Interviewer: Which surface of the target does this binder cover? The target is a MarR family transcriptional regulator from Actinomycetes, and the binder is a 92-residue minibinder. Every structure and every ranking we discuss is a computer prediction, not a measurement.
Target sequence: MVASGTRSADAEVLIDDFASVLGRTMGWPPMAGRTAGVLMLAEGAMSAQQLQADVGASAGSMSEITRLLITNGVVQRVKAPGARHFVYEWRADAWVGCLEHQLRQTRDLRDLAHRTEANGAALPETQRRRLHDMAGYYDFMVARLTALLEEYRAGL
Starting binder sequence: MMTRDEFRRFLKDFLRYAKDEYPDFYKDGVGDFTDDDFDELYNVYKEAYEEQGNVESDEEMRKVLKGMFRYIGDNFDVNEDDLDEAFERFFN

Here is the predicted structure of the unmutated complex.
């Protein structure tokens, strides 16, 4: 039934799953999940033009998608010396990048929690307790994610 | 909507302005934009123009061009801070 066109039917099923699942779990646009799947299965780096053609996304959408994937730590932008264009590739250490991104987000929330607790000293006791609990939660999470990242790196 | 020749003249004028006003605009090992680069960027411009819809004001055209310049910053090895500042000065 299925004849391979540009990519095998099996690869297309995997990429469709990335588009669907990452969209729902991460809050990503479906084309961002699809682009992640395309890059993960690619033999090498791809240009923005190649990604646009493969995914069927506009240039503007692809700029937003590549920024999202780089921020999430799974894709990197690279170029050869003297080249004008960047190209995009799945990072060899993508899951370290993913954990590093999560840790950065968690640290930002910890910093917010401590600022808000300090600035909320005049709030009623119940609200002050909520802010204190938030600060404690994020202190715990930063410590645990830091240790987890080091453990994951050591096992590579 | 600018034609291909109008767009290329516009973008060449902008890039000359940016290079003249911002000595670090092109990063090390990066030369001038090629004809293929200009054709790529014209297609980006056209796509942004069509997505914007009815472009009748300078404000709407500026939004279209800002989208294209964001693409340049993301995909070409230029100084992004200089690009942003050059855009603001060139169009204000």
């Amino acid at each position: 039934m299925v004849a391979s066109g540009t990519r095998s039917a099996d690869a297309e099923v995997l990429i469709d799953d990335f588009a669907s699942v990452l969209g729902r779990t991460m809050g990503w646009p479906p084309m961002a999940g699809r682009t992640a799947g395309v890059l993960m299965l690619a033999e090498g780096a791809m240009s923005a033009q190649q990604l646009q053609a493969d995914v069927g996304a506009s240039a503007g959408s692809m700029s937003e998608i590549t920024r999202l994937l780089i921020t999430n730590g799974v894709v990197q932008r690279v170029k050869a010396p003297g080249a004008r264009h960047f190209v995009y590739e799945w990072r060899a250490d993508a899951w370290v990048g993913c954990l590093e991104h999560q840790l950065r987000q968690t640290r930002d929330l910890r910093d917010l929690a401590h600022r808000t607790e300090a600035n909320g000293a005049a709030l009623p006791e119940t609200q002050r307790r909520r802010l204190h609990d938030m600060a404690g939660y994020y202190d715990f999470m930063v410590a645990r994610l830091t240790a987890l990242l080091e453990e994951y790196r050591a096992g590579l | 909507m600018m034609t291909r020749d109008e767009f290329r003249r516009f973008l060449k004028d902008f890039l000359r302005y940016a290079k003249d006003e911002y000595p670090d605009f092109y990063k090390d090992g990066v030369g001038d934009f090629t004809d293929d680069d200009f054709d790529e960027l014209y297609n980006v411009y056209k796509e942004a123009y069509e997505e914007q819809g009815n472009v009748e004001s300078d404000e709407e055209m500026r939004k279209v061009l800002k989208g294209m310049f964001r693409y340049i910053g993301d995909n070409f090895d230029v100084n992004e801070d200089d690009l942003d500042e050059a855009f603001e000065r060139f169009f204000n």

Designer: It covers a patch made of helix faces, two strand positions and the loop between them. On the target, Ala48, Gln52, Ala59, Ser63, Glu64 and Arg67 lie in helices, Ser58 in a loop, Arg77 and Tyr88 in strands, and Lys79 and Gly82 to Phe86 in the connecting loop. So the patch is rich in positive charge, with small and aromatic residues in between. The starting binder meets it with the loop around Phe33, with helix 2, and with the end of helix 3 and the loop that follows.

Interviewer: The first swap is E47K, in the middle of the binder's helix 2. How does it fare?

Designer: It ranks far worse, so the starting design stays the working design. Glu47 packs on the target's Ser58, and its side chain hydrogen-bonds to the backbone of Ala59. With lysine, the model no longer settles on a reliable placement. Lysine reverses the charge and probably cannot replace that bond.

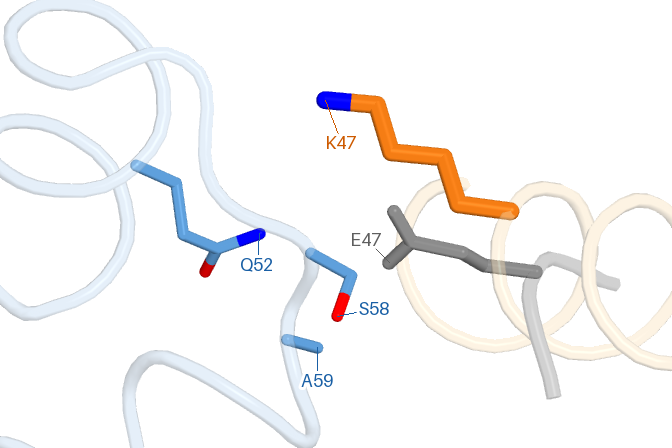
The E47K swap, old side chain gray and new one orange, with the target's Gln52, Ser58 and Ala59 in blue. Dashes in these pictures mark polar contacts in a single prediction; the description keeps to bonds found in a majority of the models.

Interviewer: Two turns earlier on helix 2 there is E40K. What happens there?

Designer: The modelled interface deteriorates badly, and the swap is dropped. Glu40 packs on the target's Gln49 and hydrogen-bonds to His85. The lysine variant has no trustworthy placement at all. A likely reason is charge: a positive side chain is poorly suited to a neighbourhood that already holds the target's Arg84.

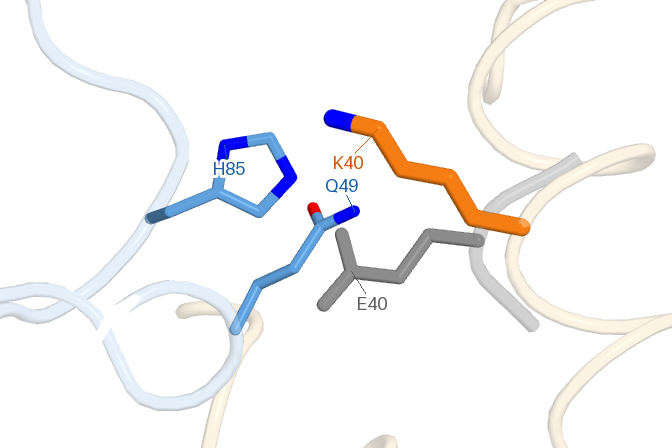
The E40K swap beside the target's Gln49 and His85.

Interviewer: Now F76N, in the loop after helix 3.

Designer: It ranks about level with the working design and is not carried forward. Phe76 packs on the target's Arg84 and His85. Asn76 keeps the packing on Arg84 and adds a hydrogen bond to it, but loses His85. Elsewhere, the binder's Glu40 loses its hydrogen bond to His85, and Tyr71 loses one to the target's Gln52. The new polar contact may roughly offset what goes missing.

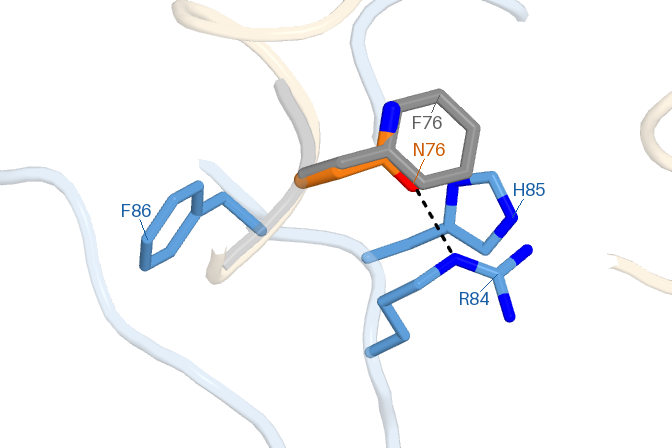
The F76N swap with the target's Arg84, His85 and Phe86.

Interviewer: The next variant carries two swaps: D37Q on helix 2 and R70K on helix 3. Where does it land?

Designer: Far worse, and the working design is unchanged. Asp37 forms a salt bridge with the target's Arg84 and a hydrogen bond to His85. Arg70 packs on the target's Arg67 despite their like charges. In the variant neither position has a dependable contact. Glutamine gives up the negative charge facing Arg84, which plausibly hurts, but the pair alone cannot say which swap does the damage.

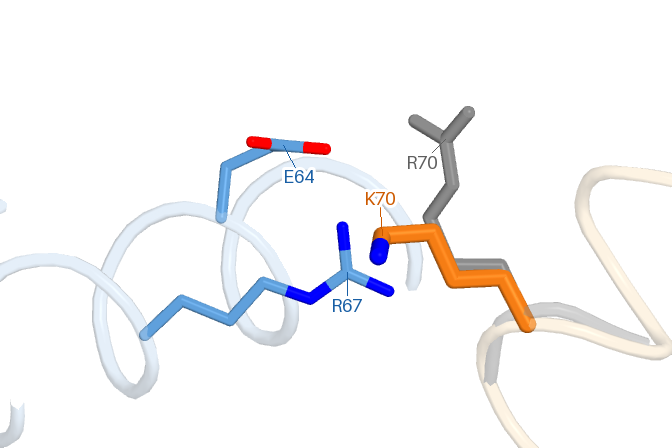
The R70K swap, laid onto the earlier design's pose, with the target's Glu64 and Arg67.

Interviewer: What about F33K, in the loop ahead of helix 2?

Designer: This one also ranks far worse and is left behind. Phe33 packs on the target's Arg84, and with lysine the predicted placement falls apart. Lysine swaps an aromatic ring for a positive charge next to another positive charge, which is probably unfavourable.

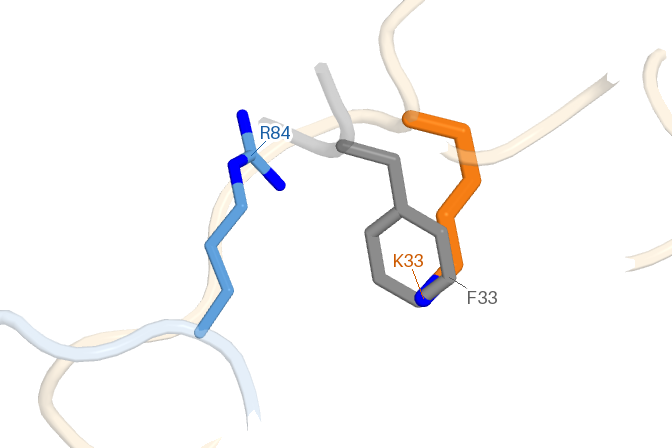
The F33K swap facing the target's Arg84.

Interviewer: Position 37 comes up again, this time alone, as D37Y.

Designer: The variant ranks worse, though not among the steepest drops, and Asp37 stays. The aspartate's salt bridge with the target's Arg84 and hydrogen bond to His85 have no reliable replacement in the model. Tyrosine is bulky and uncharged, so the loss of the negative charge is the likeliest cause.

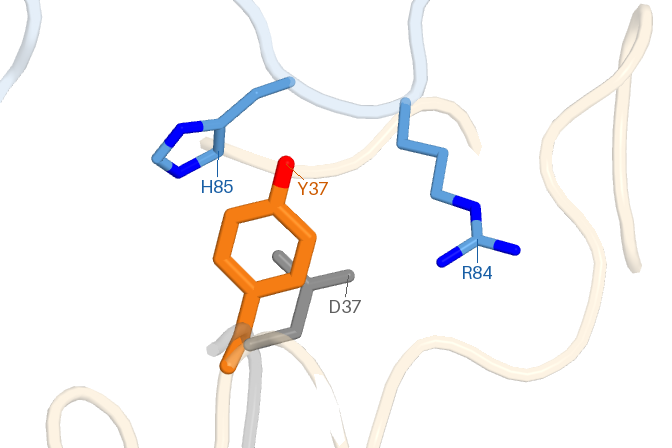
The D37Y swap with the target's Arg84 and His85.

Interviewer: And V30I, at the start of the contacting loop?

Designer: No real change in rank, so Val30 remains. Both side chains pack on the target's Arg84, as one might expect from two similar greasy residues. Some contacts elsewhere disappear: the binder's Phe33 no longer packs on Arg84, Asp37 loses its hydrogen bond to His85, and Tyr71 stops packing on Ala48. The ranking barely registers those losses.

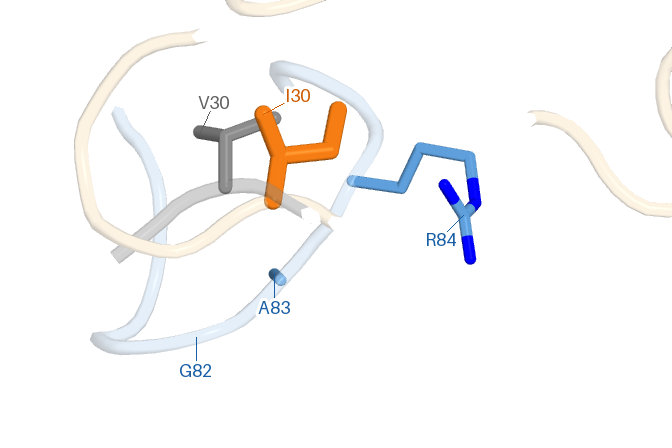
The V30I swap with the target's Gly82, Ala83 and Arg84.

Interviewer: Next is D74A, near the end of helix 3. Aspartate to alanine removes a charge.

Designer: It ranks better and becomes the working design. Asp74 has a hydrogen bond to the target's Ser63 and a salt bridge with Arg67, while its backbone hydrogen-bonds to Arg77 and Tyr88. Ala74 keeps both backbone bonds and packs on Ser63. Meanwhile the binder's Glu80 gains a salt bridge with Arg67, and the backbone of Arg70 gains a hydrogen bond to it. Contacts from Asp37 to His85, Glu40 to Gln49 and Tyr71 to Ala48 are lost. Glu80 may cover for the missing charge, but the contacts do not fully explain why the variant comes out ahead.

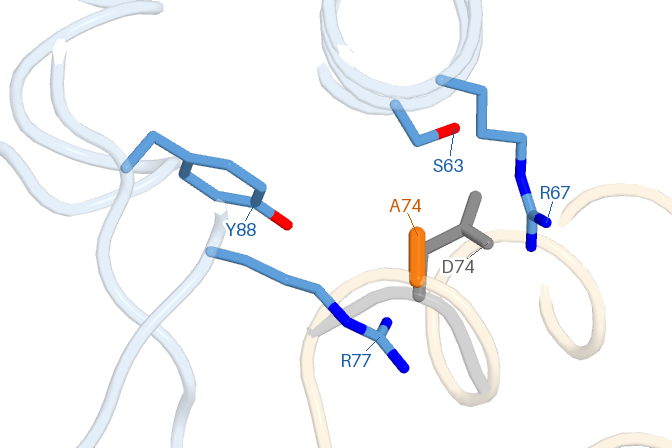
The D74A swap with the target's Ser63, Arg67, Arg77 and Tyr88.

Interviewer: Then K66R, earlier on helix 3.

Designer: It ranks about the same, and Lys66 is kept. Neither side chain has a lasting contact with the target, and the positive charge is preserved, so little change is expected. The one difference is that the binder's Glu40 packs on the target's Gln49 again.

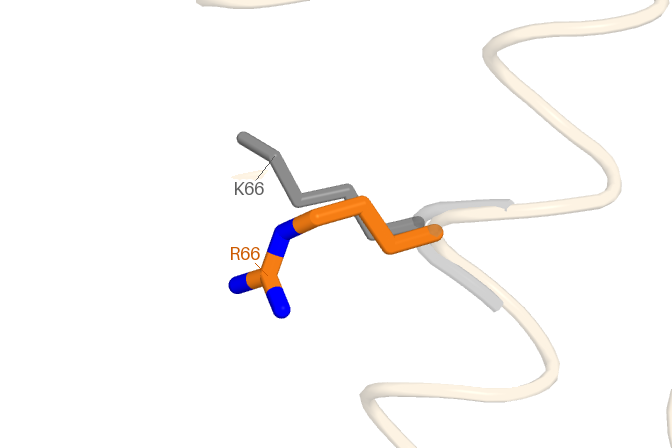
The K66R swap, with no target residue close enough to be drawn.

Interviewer: And E60D, at another helix 3 position?

Designer: Again the ranking hardly moves, and the working design stands. Glu60 does not touch the target in any consistent way, and neither does Asp60. The swap shortens the side chain but keeps its charge, away from the interface.

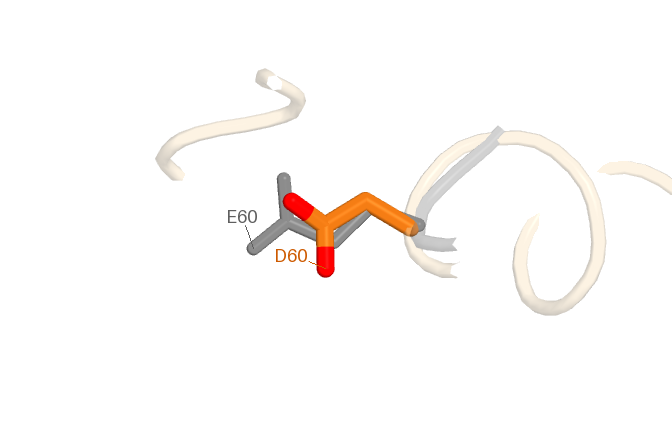
The E60D swap, with no target residue near enough to appear.

Interviewer: D77V is in the loop after helix 3. What does it do?

Designer: The modelled interface improves, and the swap is carried forward. Asp77 packs on the target's Lys79 and Phe86, has a salt bridge with Lys79, and shares a backbone-to-backbone hydrogen bond with Arg84. Val77 loses the salt bridge but keeps the backbone bond, and it packs on Arg84 and His85 as well as Lys79 and Phe86. The binder's Asp28 also begins to pack on Lys79. The broader greasy packing probably outweighs the lost charge pair.

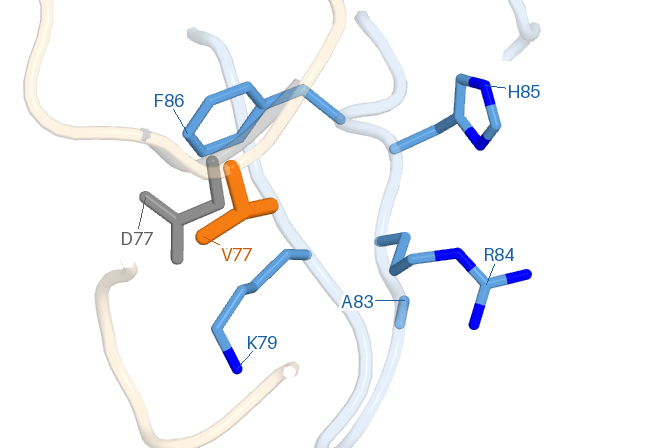
The D77V swap with the target's Lys79, Ala83, Arg84, His85 and Phe86.

Interviewer: Another double variant: R70Y on helix 3 with E80M on helix 4.

Designer: It ranks far worse, and both swaps are discarded. In the working design, Arg70 has a salt bridge with the target's Glu64, while it packs on Arg67 and its backbone hydrogen-bonds there. Glu80 has a salt bridge with Arg67. Neither new residue finds a dependable place. Both swaps remove a charge that is paired with the target, a plausible cause, but the blame cannot be divided between them here.

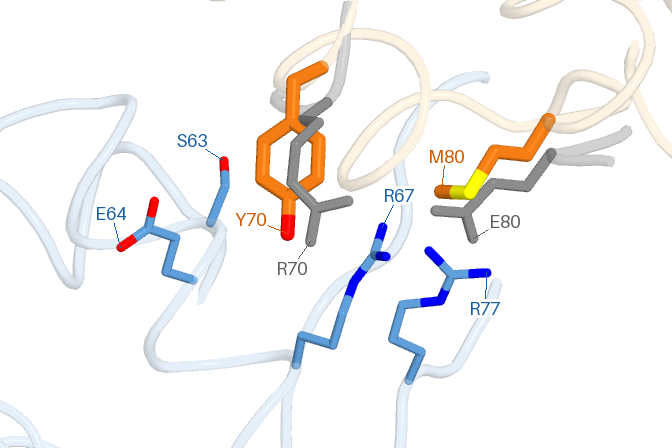
The R70Y and E80M swaps with the target's Ser63, Glu64, Arg67 and Arg77.

Interviewer: The following variant pairs V30P in the loop with Q52A on helix 2. How does that come out?

Designer: It ranks better and becomes the working design. Val30 packs on the target's Arg84 alone, whereas Pro30 packs on Gly82, Ala83 and Arg84. The binder's residue 52 has no steady contact with the target before or after. Elsewhere, the binder's Glu80 gains a salt bridge with Arg77, and Asp28 loses its packing on Lys79. The wider contact at Pro30 is a tempting explanation, but the two swaps arrive together, so neither can claim the gain.

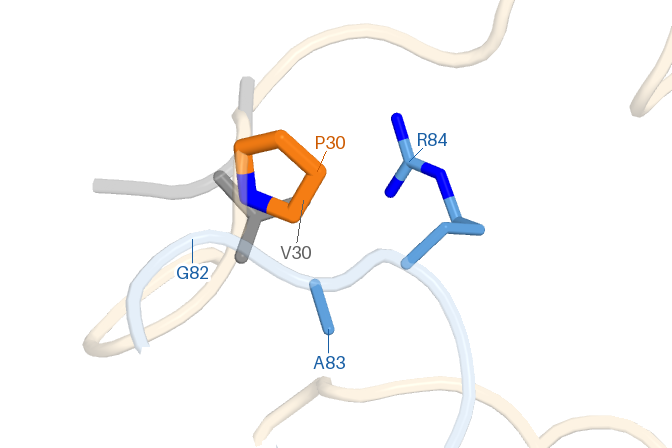
The V30P swap with the target's Gly82, Ala83 and Arg84.

Interviewer: R70Q changes Arg70 on its own. Does the design tolerate it?

Designer: No, it ranks far worse, and Arg70 stays. Its salt bridge with the target's Glu64 goes, as do the packing on Arg67 and the backbone hydrogen bond there. Gln70 has no lasting contact, and the binder's Pro30 no longer packs on Gly82. Glutamine is polar but uncharged, so it cannot form the ionic pair with Glu64, and that is probably a large part of the cost.

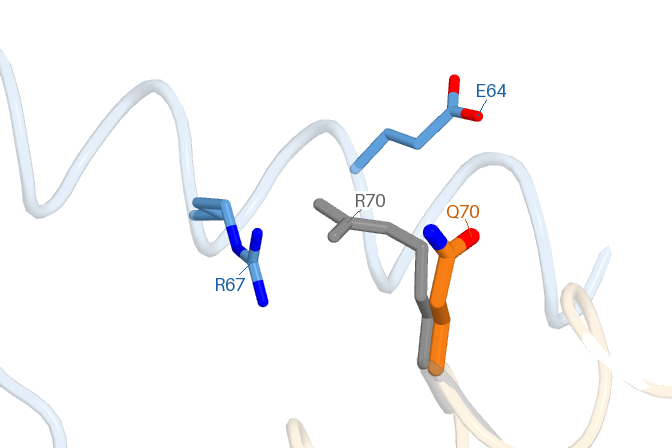
The R70Q swap with the target's Glu64 and Arg67.

Interviewer: P30D puts a negative charge in the loop, close to the target's Arg84.

Designer: Even so, it ranks far worse, and Pro30 is retained. Asp30 only grazes Arg84 and loses Gly82 and Ala83. The binder's Tyr26 and the backbone of Gly29 pick up contacts with Arg84, and Glu40 packs on Gln49. Against that, Asp37 loses its salt bridge with Arg84, the backbone of Asp32 loses its hydrogen bond there, and Glu40 loses the one to His85. This spot seems to favor greasy packing over charge.

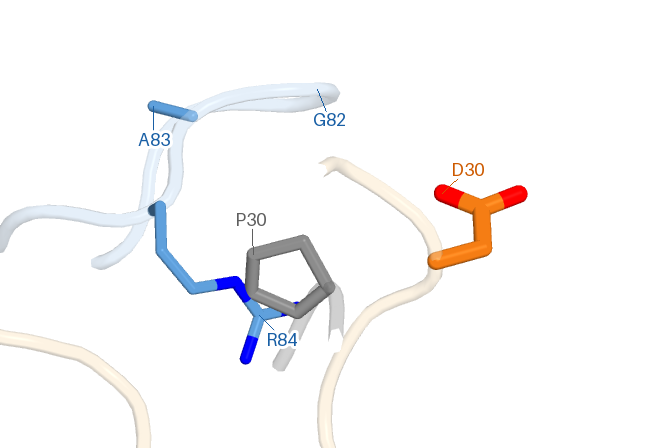
The P30D swap with the target's Gly82, Ala83 and Arg84.

Interviewer: And F33Y, which keeps the aromatic ring?

Designer: It ranks far worse, and Phe33 stays. Phe33 packs on the target's Arg84, while Tyr33 makes only slight contact. The ring is still there, so the added hydroxyl is the likely problem, though the contacts do not show why the drop is so large.

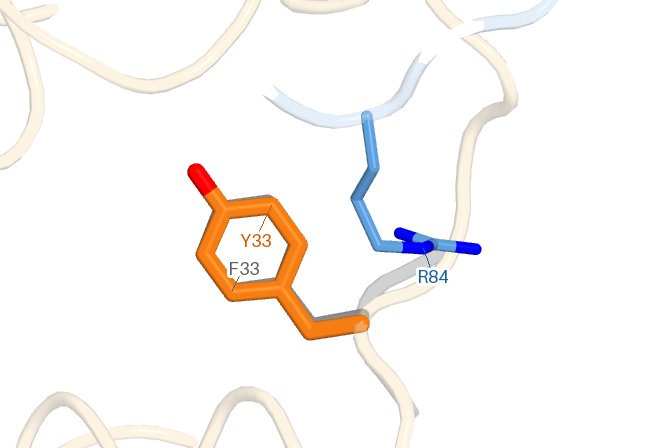
The F33Y swap facing the target's Arg84.

Interviewer: Which design stands at the end?

Designer: The one with D74A, D77V, V30P and Q52A. It ranks far better than the start, and its interface is predicted with confidence.
Final binder sequence: MMTRDEFRRFLKDFLRYAKDEYPDFYKDGPGDFTDDDFDELYNVYKEAYEEAGNVESDEEMRKVLKGMFRYIGANFVVNEDDLDEAFERFFN

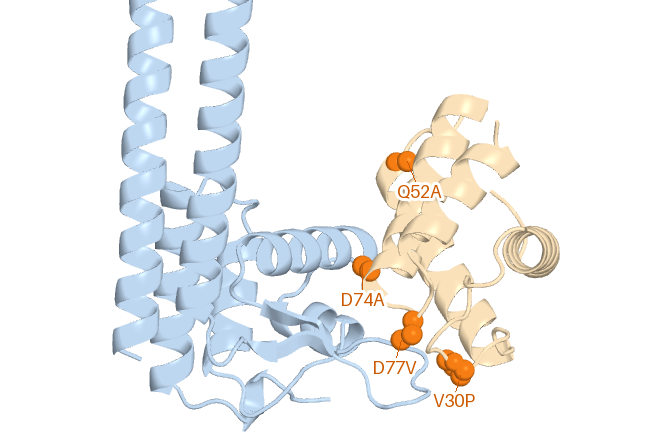
The whole final complex, target pale blue and binder pale orange, with the side chains that differ from the start as orange spheres.

Interviewer: So what does this target want from a binder?

Designer: The predictions favor an uncharged, compact residue against the target's loop at two places. At position 77, valine outranks aspartate. At position 30, valine and isoleucine rank alike and aspartate does badly; proline looks good, but its gain came together with Q52A. Position 33 calls for phenylalanine, since both lysine and tyrosine rank far worse.

Acids belong on helix 2. Asp37 faces Arg84, and Glu40 and Glu47 reach His85 and the Ser58–Ala59 stretch; lysine at 40 or 47 is the thing to avoid. Arg70 is worth keeping for Glu64, as the glutamine swap shows by itself, while lysine and tyrosine there were tried only alongside other swaps. Glu80 pairs with Arg67 and Arg77, but its importance is untested in isolation.

An acid is not welcome everywhere, however positive the patch: alanine outranks aspartate at position 74, where the backbone bonds persist. Position 76 accepts asparagine about as well as phenylalanine, and the conservative swaps at 60 and 66, away from the interface, change almost nothing.